Designing a minibinder for an HTH-like domain-containing protein

The target is an HTH-like domain-containing protein from Flavobacteriales.

Target sequence: MEIKELSDILSHNYTNAYNGEKVVQIHLFGIKYGEIIRKEKYSSKDIINQSGLNESYVTELNKGIKLREKVVFENDELELNNLGKILKDNYENAKNGETVSSIYLFGIKYGKLIKTKNYSINEIISISEINDSYFAELNKGIKLSEYITIK

Starting binder sequence: MSFDELVKLIQEVKNEAEELLRRLKNKEISDEEFDRKDDEILDKIAMYYKLADNFNPKDKKELYARLSKVNKVAQEILYEDYHQKQARKAQ

All structures and binding effects described here are computed predictions, not laboratory measurements.

1. What happens when the binder receives L42M and K72D together? L42, in helix 2, rests against target A136, N139 and K140, while K72, in helix 3, only grazes target N122. The variant underperforms the starting design in silico. It has no reliable docked position, and neither substitution can be blamed individually.

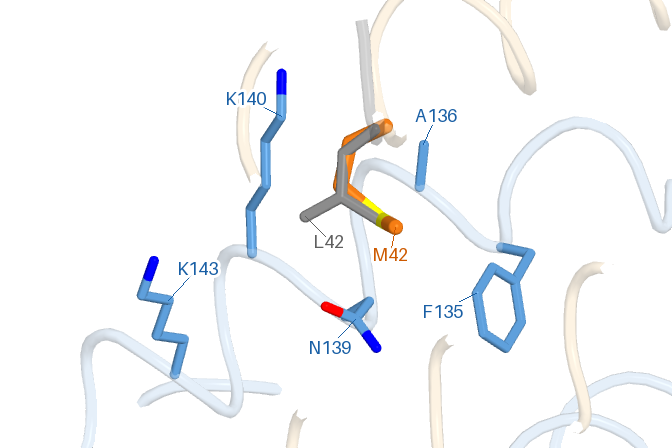
L42M near target F135, A136, N139, K140 and K143, with the old side chain gray, the new one orange and target residues blue. These views use one predicted model apiece and draw its polar contacts as dashes; only those that persist from model to model count as bonds in the text.

2. What about K72I alone, replacing the lysine beside target N122 with a branched, nonpolar residue? This variant is expected to be a stronger binder and becomes the best design so far. I72 still only grazes N122, but binder S68 now hydrogen-bonds to that residue and binder I45 meets target F135. The benefit may be indirect, through the way the helices settle.

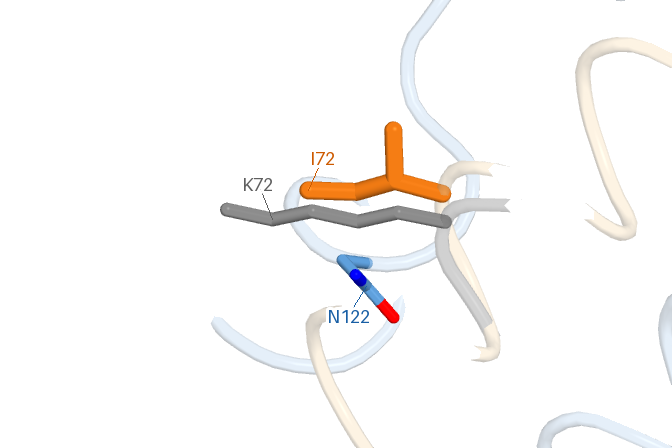
K72I beside target N122.

3. How does L42A fare, shortening the leucine that lies against target A136, N139 and K140? It underperforms the best design so far by a wide margin in silico. No convincing complex is predicted, probably because a methyl group cannot cover the surface that leucine buries.

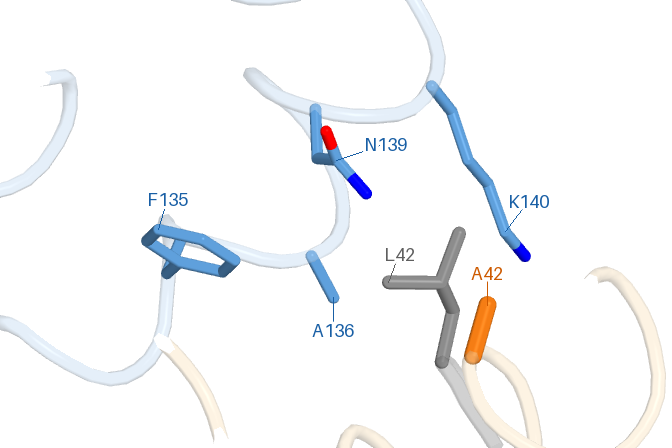
L42A with target F135, A136, N139 and K140.

4. What does I72Q do, making the side chain at the fringe of target N122 polar? The variant is expected to be a weaker binder, so I72 stays. Q72 brushes N122 just as lightly, but the S68 hydrogen bonds and the I45 contact with target F135 disappear. Isoleucine thus seems to support contacts made by other binder residues.

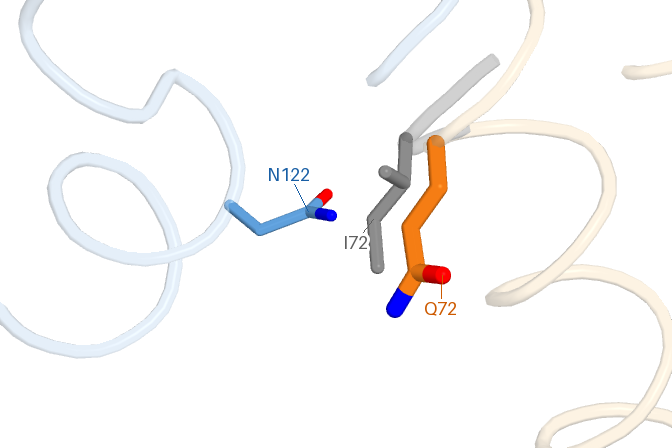
I72Q beside target N122.

5. How do two larger side chains, L42Y and A74M, affect the design? L42 meets target A136, N139 and K140, and A74 in helix 3 sits against target F135. The pair underperforms heavily in silico and is dropped. The binder finds no dependable placement, perhaps because one or both side chains crowd a close-fitting surface.

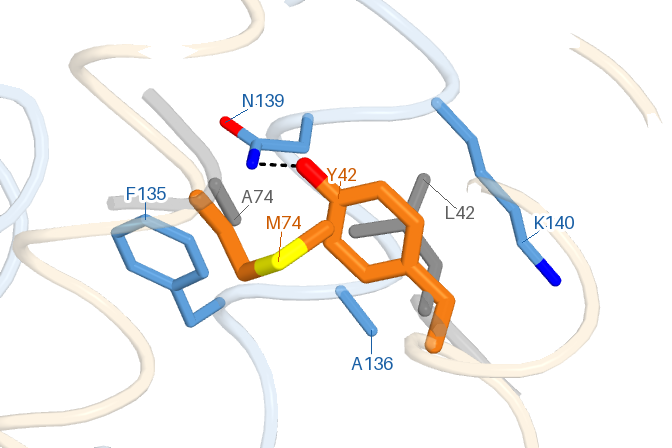
L42Y and A74M with target F135, A136, N139 and K140.

6. What follows from Y82W and H83N, late in helix 3? Y82 leans on target K115 and E146 and hydrogen-bonds to target T116, whereas H83 has no lasting target contact. A weaker binder is expected, and neither substitution is kept. W82 retains the K115 and E146 contacts without the hydrogen bond, and N83 remains out of contact. The larger ring may suit this charged patch poorly, though N83 could also contribute.

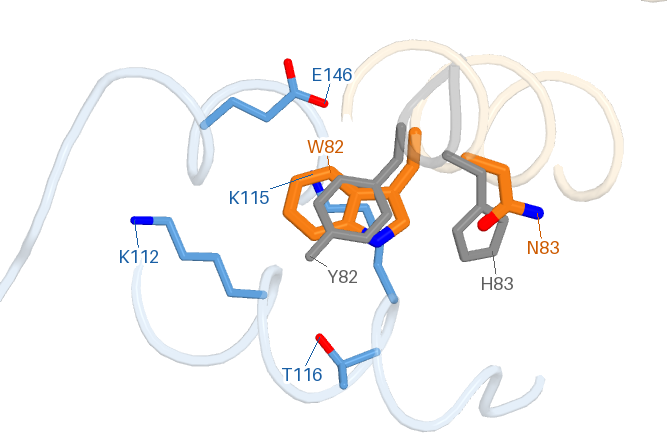
Y82W and H83N with target K112, K115, T116 and E146.

7. What is the effect of D43Q with Y64S? D43 in helix 2 forms a salt bridge with target K140, and Y64 in helix 3 touches target N131 and D132, hydrogen-bonding to the former. The variant performs about the same in silico and is not adopted. Q43 scarcely reaches K140, S64 loses contact, and binder D35 replaces D39 in a salt bridge with target K143. The lost contacts appear dispensable, or are offset by this rearrangement.

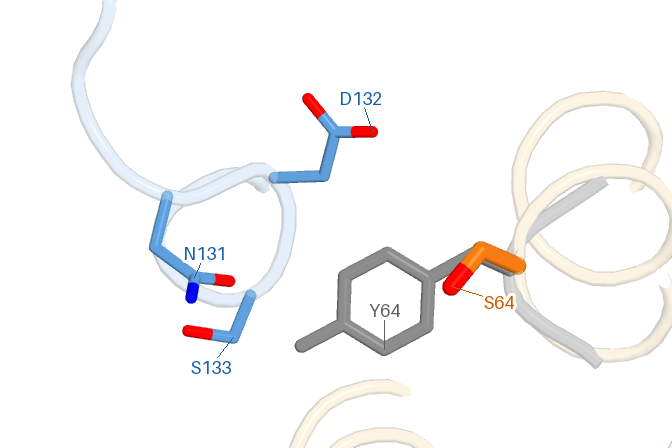
Y64S with target N131, D132 and S133.

8. Where do Q75W and L78Q lead? In helix 3, Q75 lies along target S120 and I121 and hydrogen-bonds to the backbone of target Y119 and I121, while L78 nestles against target K115, I142 and K143. The result is expected to be a much weaker binder and is set aside. No trustworthy complex emerges. Tryptophan cannot reproduce the amide's hydrogen bonding, and glutamine puts a polar group against I142, so either could be responsible.

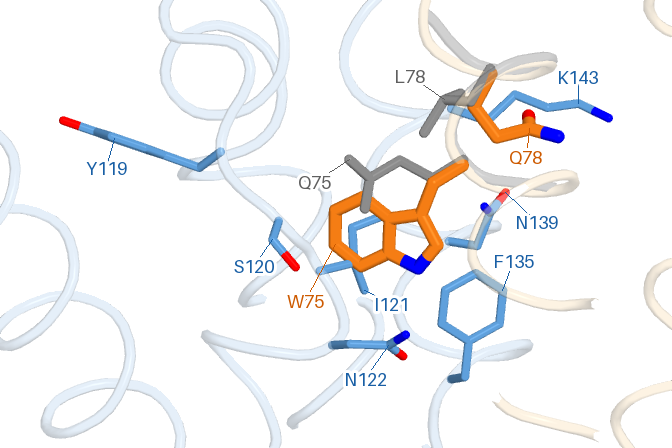
Q75W and L78Q laid onto the earlier design's pose, with target Y119, S120, I121, N122, F135, N139 and K143.

9. What comes of adding two charges with Y49R and N71D? Y49 in helix 2 covers target D132 and S133, and N71 in helix 3 touches target F135 and hydrogen-bonds to target N122. In silico the variant underperforms severely and is discarded. Its docking is uncertain, but burying an aspartate beside F135 or losing the tyrosine ring could each be costly.

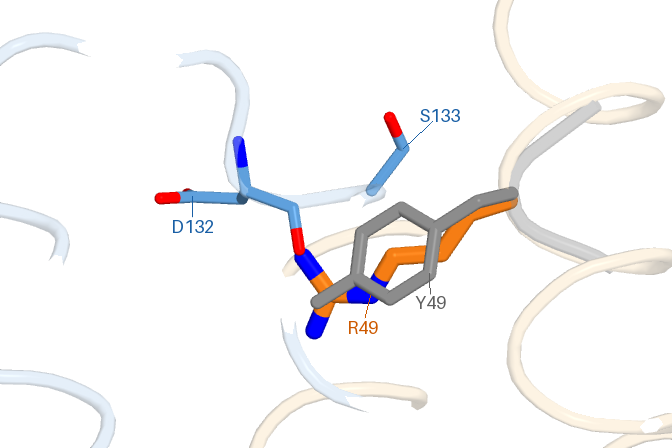
Y49R with target D132 and S133.

10. How does the binder respond to D43E and L78W? D43 pairs with target K140, and L78 contacts target K115, I142 and K143. A far weaker binder is expected, so both original residues stay. E43 loses the salt bridge, and W78 lies against target I114, K115 and I121 instead. Binder Y79 also loses its K115 contact and its hydrogen bond to the target Y119 backbone. Since variant 7 tolerates losing the same salt bridge, the bulky tryptophan is the likelier cause.

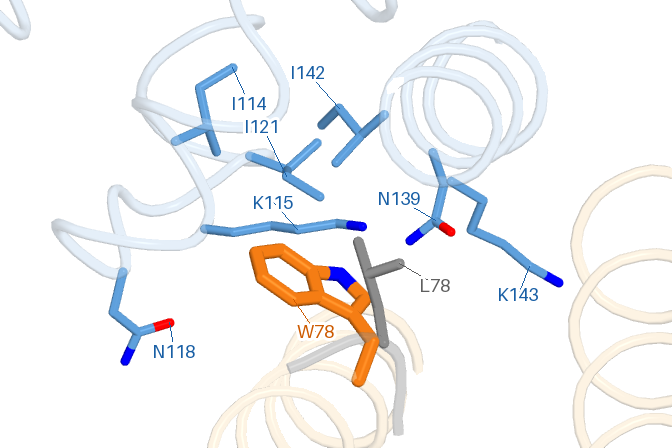
L78W with target I114, K115, N118, I121, N139, I142 and K143.

11. What do S68K and Y82S bring to helix 3? S68 makes hydrogen bonds with target N122, one involving backbone, while Y82 contacts target K115 and E146 and hydrogen-bonds to target T116. The variant outperforms the best design so far in silico, and both substitutions are carried forward. K68 keeps the backbone bond and lies along target N122 and D132, and S82 touches K115 and hydrogen-bonds to E146. Elsewhere, binder D35 pairs with target K143, Y79 reaches target I114, and L78 leaves K115. A positive charge near D132 and a small polar residue near E146 are both plausible gains, but their effects cannot be separated.

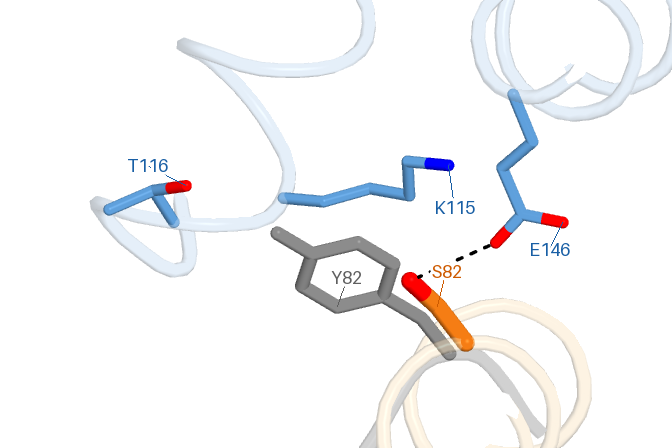
Y82S with target K115, T116 and E146.

12. What does N71V do to the position that touches target F135 and hydrogen-bonds to target N122? It is expected to make a much weaker binder, and N71 stays. Valine still meets F135 but cannot form the side-chain hydrogen bond. Binder Q75 gains contacts with N122 and F135, while binder D35, I45 and K68 each lose an interaction. The asparagine amide probably helps hold the helix in register.

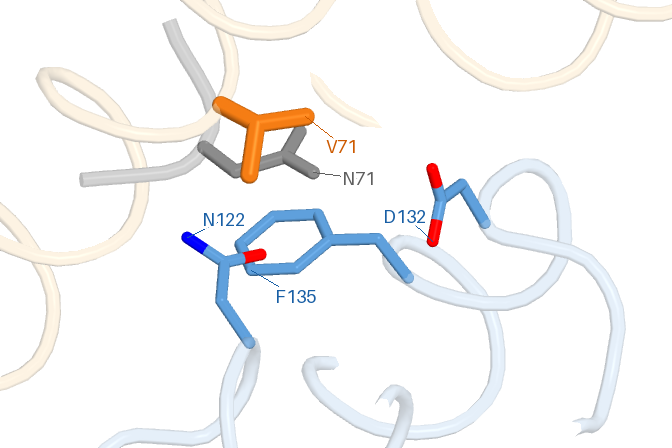
N71V with target N122, D132 and F135.

13. How do D38N and Y79F compare with the best design so far? D38 in helix 2 forms a salt bridge with target K143, and Y79 in helix 3 rests on target I114, K115 and N118 while hydrogen-bonding to the target Y119 backbone. The variant outperforms it in silico and takes its place. N38 only skims K143, and F79 keeps the three packing partners without the hydrogen bond. Binder S82 gains a hydrogen bond to K115, and binder K85 approaches the similarly charged K143. These contacts do not clearly explain the gain or assign it to either substitution.

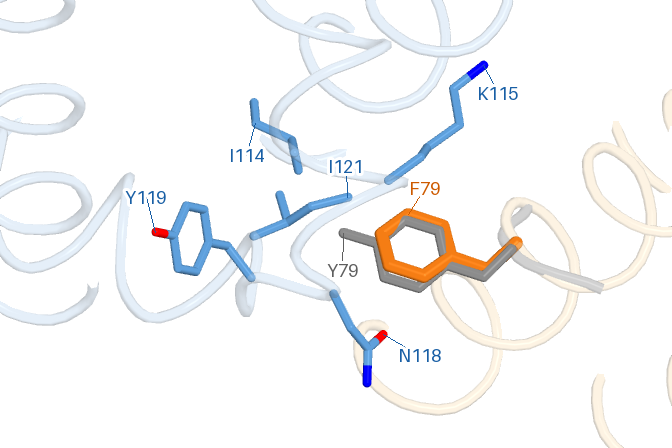
Y79F with target I114, K115, N118, Y119 and I121.

14. What about M47L in helix 2 and E76M in helix 3, where neither original residue holds a target contact? Performance in silico is essentially unchanged, and the pair is not kept. The new side chains also stay clear of the target, which probably explains the result.

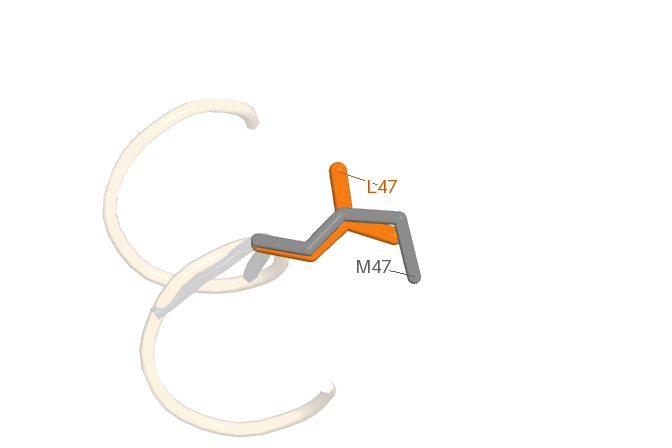
M47L, with no target residue close enough to draw.

15. What changes with the charge-preserving pair D35E and K68R? D35 forms a salt bridge with target K143, while K68 lies along target N122 and D132, with a backbone hydrogen bond to the first and a salt bridge to the second. The variant is expected to bind about as well and is not adopted. All these interactions persist, suggesting that charge matters more here than exact shape.

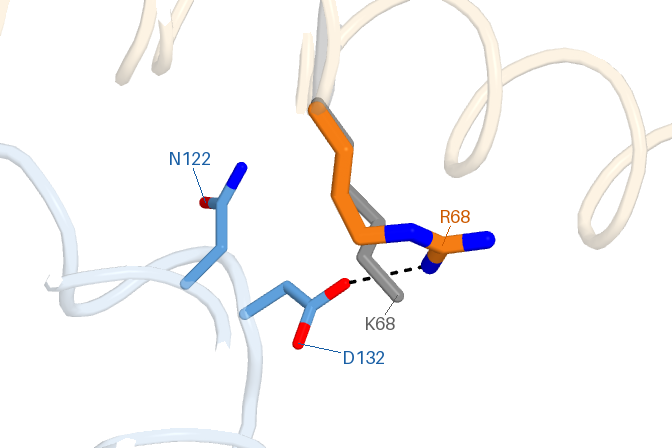
K68R with target N122 and D132.

16. How do F79L and D81N play out in helix 3? F79 contacts target I114, K115 and N118, and D81 sits near the similarly charged target E146. The two designs are level in silico, so the best design so far remains. L79 loses I114, N81 makes no lasting contact, and binder K85 moves from target K143 to a salt bridge with E146. Binder L78 also loses target N139, and S82 its hydrogen bond to K115. Better charge pairing may balance the lost contacts.

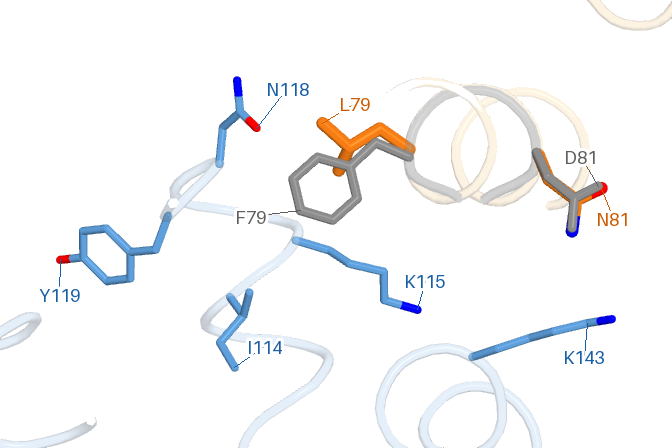
F79L and D81N with target I114, K115, N118, Y119 and K143.

17. What does A52S do at a helix 2 position with no stable target contact? Expected binding is about the same, and A52 is retained. The serine makes no contact either, so its hydroxyl apparently adds nothing to the interface.

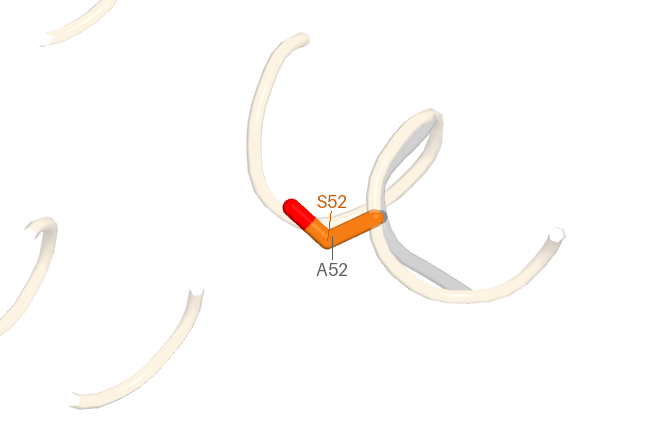
A52S, with no target residue close enough to draw.

The best design overall is variant 13, which carries D38N, S68K, K72I, Y79F and Y82S. It has a confidently modelled interface and is expected to be a far stronger binder than the starting design.

Final binder sequence: MSFDELVKLIQEVKNEAEELLRRLKNKEISDEEFDRKNDEILDKIAMYYKLADNFNPKDKKELYARLKKVNIVAQEILFEDSHQKQARKAQ

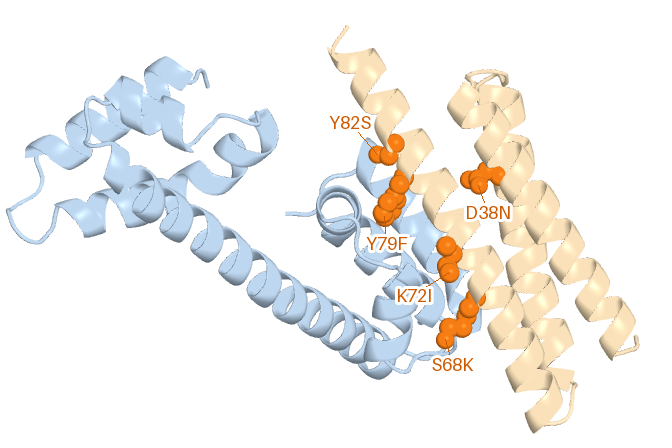
The final complex, with the target pale blue, the binder pale orange and side chains that differ from the start shown as orange spheres.

The predictions favor a binder whose second and third helices fit closely around target F135 and its neighbors. The clearest preferences are for binder L42 against target A136, N139 and K140, and binder N71 touching F135 while hydrogen-bonding to target N122. Isoleucine at binder position 72 is favored over lysine or glutamine despite its slight direct contact.

With evidence only from paired substitutions, the predictions also favor keeping binder Y49 over target D132 and S133, a small A74 against F135, Q75 bonded to the target backbone, and L78 against target I142. Around this core, they accommodate an acid at binder position 35 facing target K143, lysine or arginine at 68 facing D132, phenylalanine or leucine at 79 beside target K115, and serine at 82 between K115 and E146.

The substitutions to avoid, on these predictions, are those that shrink L42 or remove the amide at 71. Added bulk at 42, 74, 75, 78 or 82 is also suspect, as it appears only in variants that underperform in silico.